Student: How does a nanobody grip a site where greasy helical side chains lie among acidic ones? The target is a response regulatory domain-containing protein from Pedobacter.

Target sequence: MAKRIFVLEDDQGISEIVEMVLESEGYQVSCFSNVASFNAALSAPPADLYLLDIMLPDGNGLEVRKSLSQNELTSKQPVLVMSAHTNSPEDINWPGPQYFIAKPFDIAELTERIASLIKD

Starting nanobody: QVQLVETGGGLVQAGGSLRLSCAASGNISSIAVMGWFRQAPGKQRELVAAIARDGLALYADSVKGRFTISRDNTKGSVYLQMNSLKPEDTAVYYCAALARSRGDEKKQYWGRGTQVTVSS

Here is the predicted structure of the unmutated complex.
């Protein structure tokens, strides 16, 4: 069975390229442009990975990450956060650098990071 | 229902240039992203470049600064200008398109590929 990835990204060009690349790697990809539609699609079984942008028109991807960690359905699934900025000192409580990727990202780095996180 | 045909491959000396073209036919208006992948003998297929409908382009690090992707949304064509070619660019180059039909159903289409050979 193909692994499933949810992508929360409001830039249509970025989300479509990410979708093409990840599907070429054999993933089943669902893209959402806002927090509301992302949350409405959460159901059993959970995705195998959640890829979140921080800046969204109706919310913040860090709050979405927190919500996913508190939801019994999704709490064990890996979450990778995309950021346009280097993290500030106030973000030192991040789970670790492996759960973060800075934009603009190298597509090979994105695919390698996702494969590593889904594996274990 | 999208068909992709690549042209422009061939043999070129290192340091030379080639321009690949890919023409889409069928439901061209459904195409969201077009791109180029390549596969060298004994290696996995890898992304070279992708371009979204709005013109946002992403490149593999190995080709940045040497290759330029462009597209004509009206004709459903995508192009790859390859400059400063190196022997390691030798591969079969595949055109790909991510299409989305009504109801947000999506499908990825592939061309048959065109050989690029860079001699030293």

Tutor: It must cover nonpolar surface without stranding charges away from water. Every structure and outcome here is computed, and no affinity is measured. Numbering runs sequentially along each chain. Replacements are always in the binder, and each round is compared with the parent sequence, the best so far.

Student: Take Gly35Ser in CDR1 with Ala97Asp in CDR3. Both original residues graze target Met20.

Tutor: Predicted affinity falls sharply, and no reliable pose emerges. Added bulk or charge beside the methionine may be responsible.

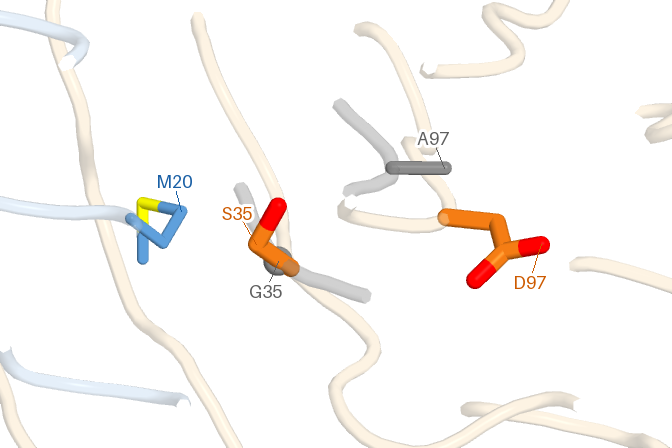
Gly35Ser and Ala97Asp near Met20, with old side chains gray, new ones orange and target residues blue. In every panel, a dashed line is a polar contact in that particular model; the text goes by what most predictions agree on, which may be fewer bonds.

Student: What about Ala52Met with Ala97Tyr? Ala52, in CDR2, rests against target Gly13 and Ile17, while Ala97 skims Met20.

Tutor: The pair is predicted to weaken binding greatly, leaving the placement uncertain. Either alanine may occupy a space too tight for more.

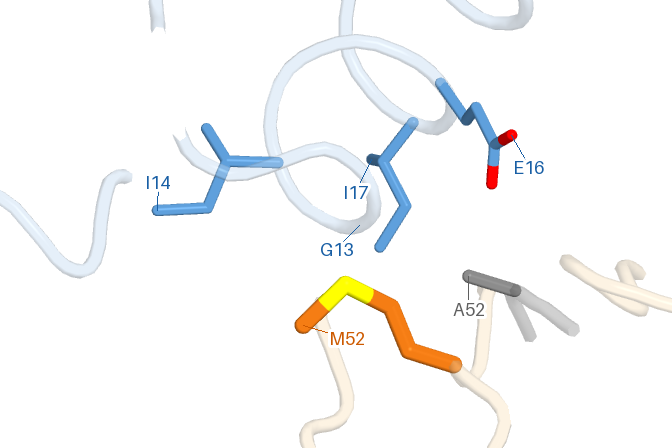
Ala52Met beside target Gly13, Ile14, Glu16 and Ile17.

Student: And Leu58Ala with Leu98Tyr? Leu58 in CDR2 contacts target Ile17 and Ile107; Leu98 in CDR3 contacts Glu19 and Met20.

Tutor: Predicted affinity hardly moves, so the parent sequence stays. Both positions keep their partners, and Tyr98 hydrogen-bonds to Glu19. Losses elsewhere, including binder Leu47 against target Val21, may offset that gain.

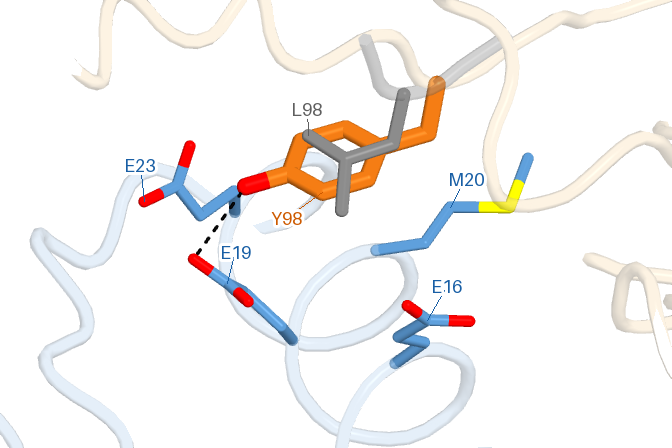
Leu98Tyr among target Glu16, Glu19, Met20 and Glu23.

Student: Suppose Leu98Gly removes that side chain from Glu19 and Met20, while Arg100Lys alters CDR3's salt bridges to target Glu16 and Glu19?

Tutor: Predicted binding is about the same, and neither is kept. Gly98 only brushes Met20, and Lys100 only target Gln12. Those lost contacts appear dispensable here.

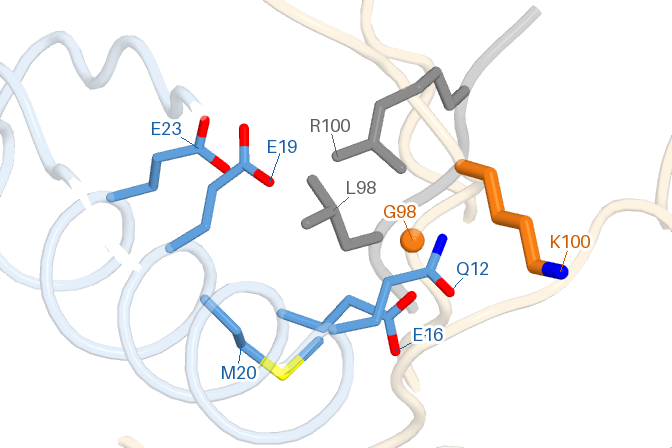
Leu98Gly and Arg100Lys with target Gln12, Glu16, Glu19, Met20 and Glu23.

Student: Now Ala52Lys, at the contact with target Gly13 and Ile17, plus Arg100Glu, at those same salt bridges?

Tutor: This design is far less likely to bind, by the model, and has no dependable pose. Lysine could crowd the helix, and glutamate could repel the target's acids.

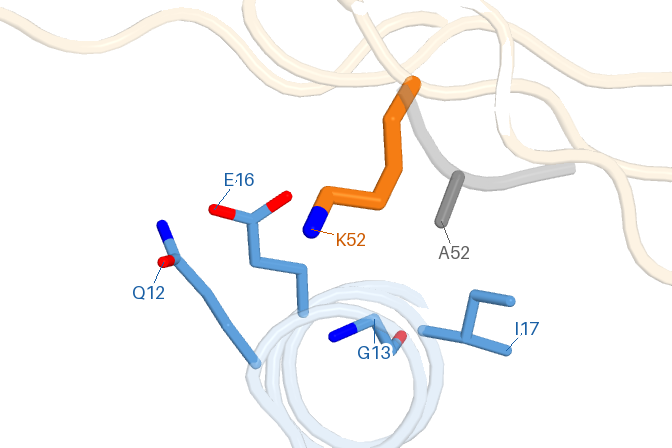
Ala52Lys near target Gln12, Gly13, Glu16 and Ile17.

Student: How about Gly35Leu, beside target Met20, with Lys106Arg? Lys106 in CDR3 forms salt bridges with target Glu19 and Glu23 and hydrogen-bonds to Val29's backbone.

Tutor: Predicted affinity is much lower. Arg106 keeps the salt bridges but loses the backbone bond, and Leu35 grazes target Val21. The binder shifts, pulling its framework Phe37 off target Met20 and Ser24, perhaps because position 35 lacks room.

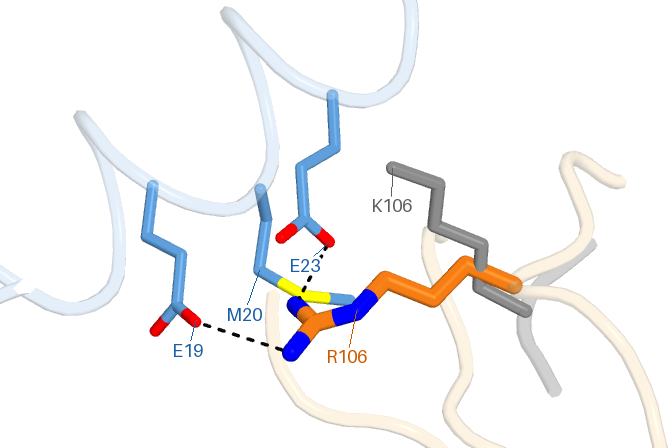
Lys106Arg with target Glu19, Met20 and Glu23, the old binder overlaid on the new pose.

Student: Consider Arg53Tyr with Lys106His. Arg53 in CDR2 lightly touches target Glu16, and Lys106 holds Glu19, Glu23 and Val29.

Tutor: Predicted binding is essentially unchanged, so the parent sequence stands. Tyr53 finds no lasting partner, while His106 hydrogen-bonds to Glu19. Apparently a polar contact can substitute for the lysine's salt bridges.

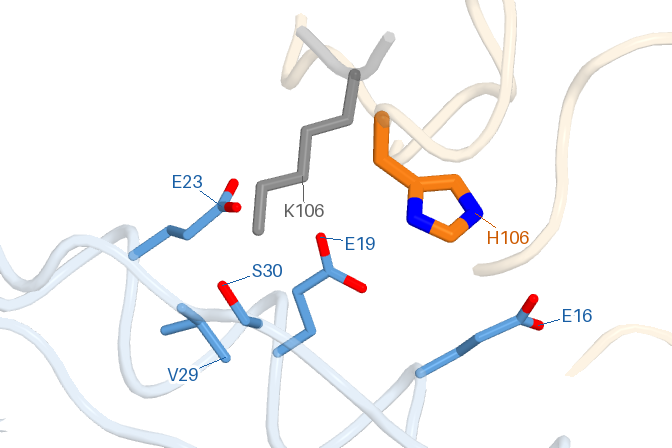
Lys106His with target Glu16, Glu19, Glu23, Val29 and Ser30.

Student: What of Met34Phe with Leu98Pro? Met34 in CDR1 skims target Met20; Leu98 lies against Glu19 and Met20.

Tutor: Together they are predicted to diminish binding severely. Phe34 makes no consistent contact, Pro98 retains only Met20, and the binder moves, breaking its Arg100 bridge to Glu19. Since position 98 tolerates glycine and tyrosine, proline's backbone constraint or the bulk at 34 seems likelier than lost contact.

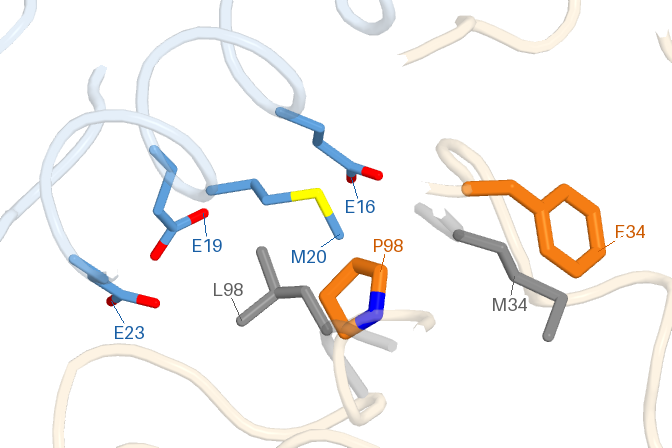
Leu98Pro and Met34Phe with target Glu16, Glu19, Met20 and Glu23.

Student: Then Leu56Met with Lys106Gly? Leu56 in CDR2 covers target Gly13, Ile14 and Ile17, while Lys106 bridges Glu19 and Glu23.

Tutor: Predicted affinity drops steeply. Met56 keeps only Ile14, and Gly106 scarcely reaches the glutamates. Thinner nonpolar cover and a missing polar partner could both matter.

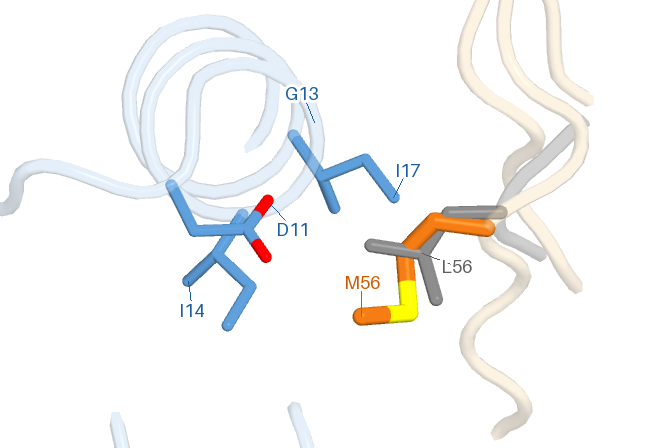
Leu56Met beside target Asp11, Gly13, Ile14 and Ile17.

Student: And Ser101Thr with Asp104Gly, at CDR3 positions that have no regular contact with the target?

Tutor: Predicted affinity stays level, and neither is adopted. The new residues also stay clear of the target, which probably explains it.

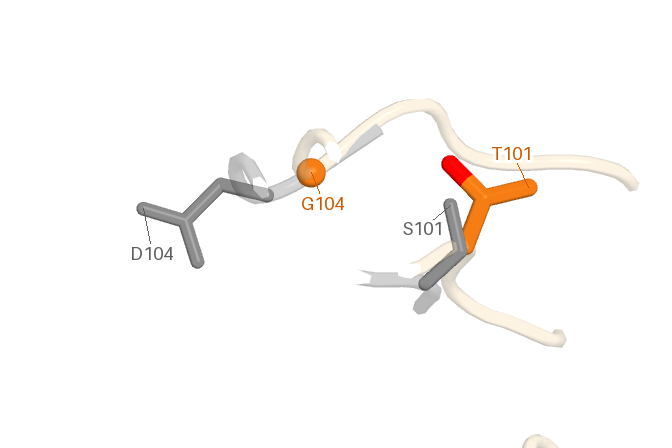
Ser101Thr and Asp104Gly, with no target residue close enough to draw.

Student: Take Met34Ala with Asp54Ser. Met34 grazes target Met20, and Asp54 in CDR2 sits near the similarly charged target Asp11.

Tutor: The pair is predicted to weaken binding. Ala34 still grazes Met20, and Ser54 brushes Gly13 with the repulsion gone, yet binder Trp110 leaves target Ser24. Shrinking residue 34, which usually faces a nanobody's core, may outweigh the electrostatic relief.

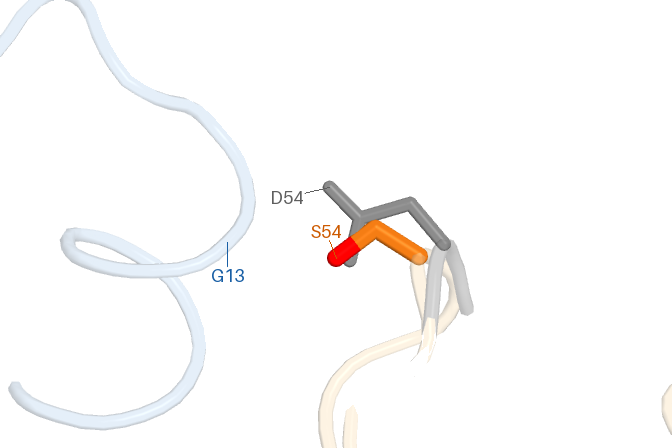
Asp54Ser near target Gly13.

Student: What about Ala32Val with Val33Thr, in CDR1? Both originals contact target Glu16, and Val33 also meets Ile17 and Met20.

Tutor: Predicted affinity rises, and this becomes the parent sequence. Val32 stays against Glu16, while Thr33 keeps Met20 and hydrogen-bonds to Glu16's backbone. Binder Arg53 gains a backbone hydrogen bond to Glu16 too. Threonine offers a hydroxyl at roughly valine's size, a plausible advantage, though Val32 may share the credit.

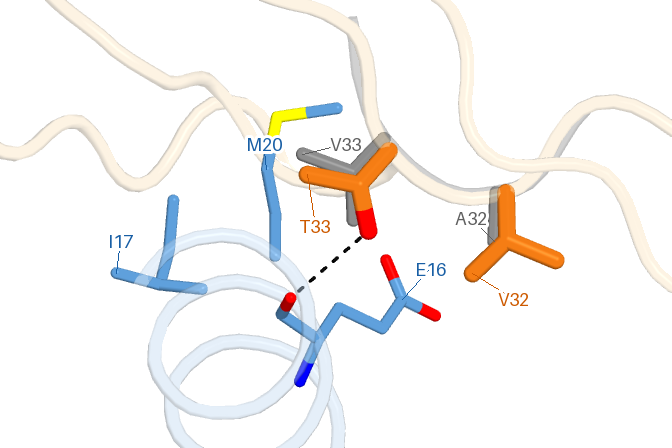
Val33Thr and Ala32Val with target Glu16, Ile17 and Met20.

Student: From there, Thr33Asp with Lys106Asn? Thr33 bonds to target Glu16's backbone; Lys106 engages Glu19, Glu23 and Val29.

Tutor: Binding is much less likely, by the model, with no trustworthy pose. Aspartate would bring negative charge against Glu16, and asparagine may be too short to reach the other glutamates.

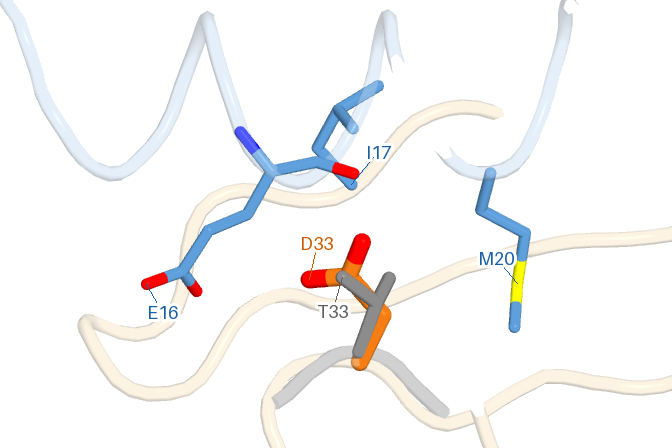
Thr33Asp overlaid on the earlier pose, with target Glu16, Ile17 and Met20.

Student: And Ala52Tyr with Leu58Ile? Ala52 now touches target Gly13, Glu16 and Ile17; Leu58 touches Ile17, Phe105, Asp106 and Ile107.

Tutor: Predicted affinity is far lower, and the model cannot settle on a placement. Every larger residue at 52 accompanies this result, suggesting crowding, though each comes with another replacement.

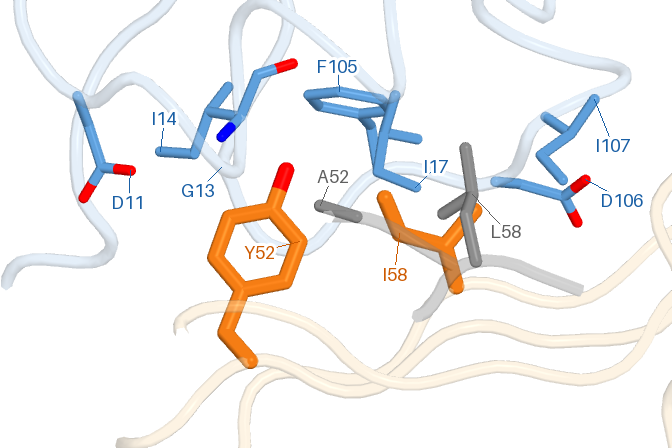
Leu58Ile and Ala52Tyr with target Asp11, Gly13, Ile14, Ile17, Phe105, Asp106 and Ile107.

Student: How about Gly35Leu with Ala50Val? Gly35 skims target Met20, and Ala50 in CDR2 skims Ile17 and Met20.

Tutor: They are predicted to diminish binding greatly, and no convincing pose results. Enlarging Gly35 is again a suspect, although valine's part is unresolved.

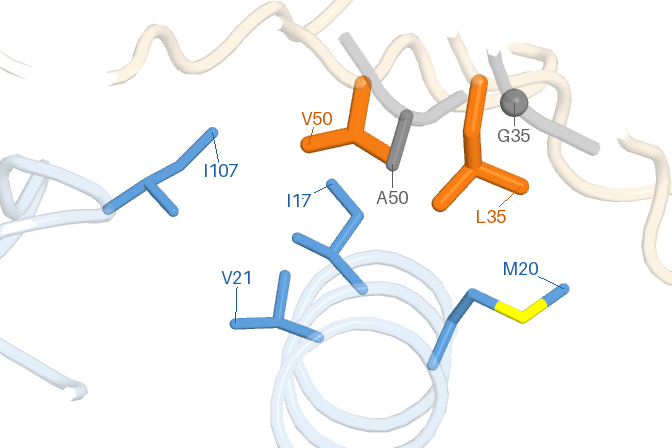
Ala50Val and Gly35Leu with target Ile17, Met20, Val21 and Ile107.

Student: Consider Met34Leu with Gln108Phe, in CDR3. Each original only brushes target Met20.

Tutor: This pair is predicted to strengthen binding, and both join the parent sequence. Leu34 remains marginal, while Phe108 lies across target Met20, Glu23 and Ser24. The ring probably helps by covering more helix, but its effect is not isolated.

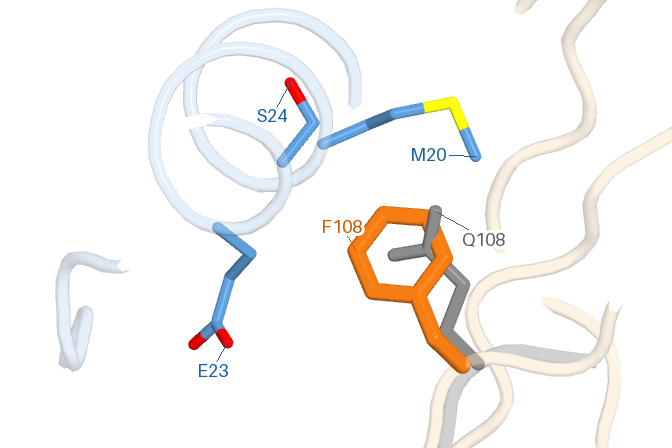
Gln108Phe against target Met20, Glu23 and Ser24.

Student: And Ala50Ile with Ile51Phe, in CDR2? Ala50 lightly touches target Ile17 and Met20, and Ile51 grazes Ile17.

Tutor: Predicted affinity is much the same, so neither is kept. Ile50 presses against Ile17 and Met20, while Phe51 has no stable contact. The pose shifts and binder Thr33 loses its bond to Glu16, possibly cancelling the added packing.

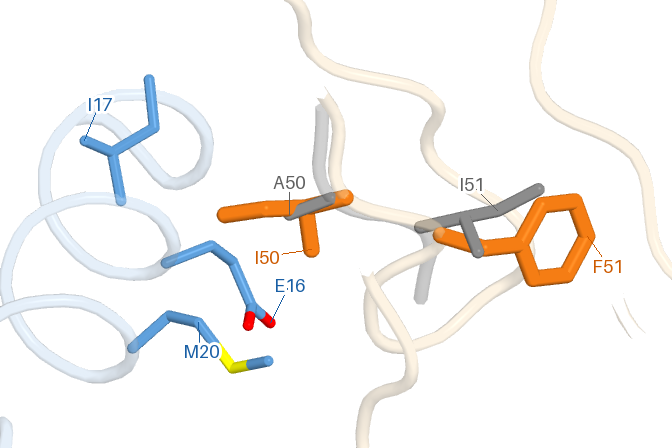
Ala50Ile and Ile51Phe with target Glu16, Ile17 and Met20, the old binder overlaid on the new pose.

Student: Which design is best overall?

Tutor: The one carrying Ala32Val, Val33Thr, Met34Leu and Gln108Phe. Its predicted affinity is far higher than the start's, and its modelled interface is confident.

Final sequence: QVQLVETGGGLVQAGGSLRLSCAASGNISSIVTLGWFRQAPGKQRELVAAIARDGLALYADSVKGRFTISRDNTKGSVYLQMNSLKPEDTAVYYCAALARSRGDEKKFYWGRGTQVTVSS

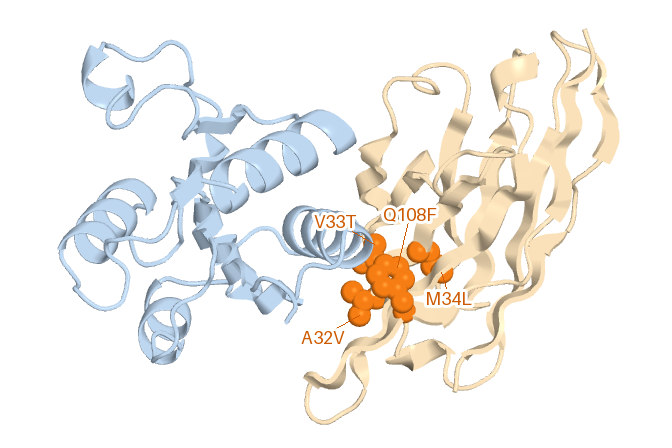
The final complex, with target pale blue, binder pale orange and side chains differing from the start as orange spheres.

Student: So what does this target want from a binder?

Tutor: The predictions favor nonpolar cover along its helices: binder Leu56 over Gly13 and Ile14, Leu58 over Ile17 and Ile107, Leu47 over Val21, and an aromatic ring at 108 over Met20. For target Glu16, they favor Val32 alongside, a small hydrogen-bond donor at 33, and Arg53, which forms a salt bridge in this design. Target Glu19 and Glu23 suit lysine at binder 106, though histidine is tolerated.

They favor keeping binder Gly35, Ala52 and Ala97 small and position 34 midsized and nonpolar, while avoiding acids at 33, 97 and 100 and proline at 98. Because the replacements come in pairs, each of these preferences remains an inference.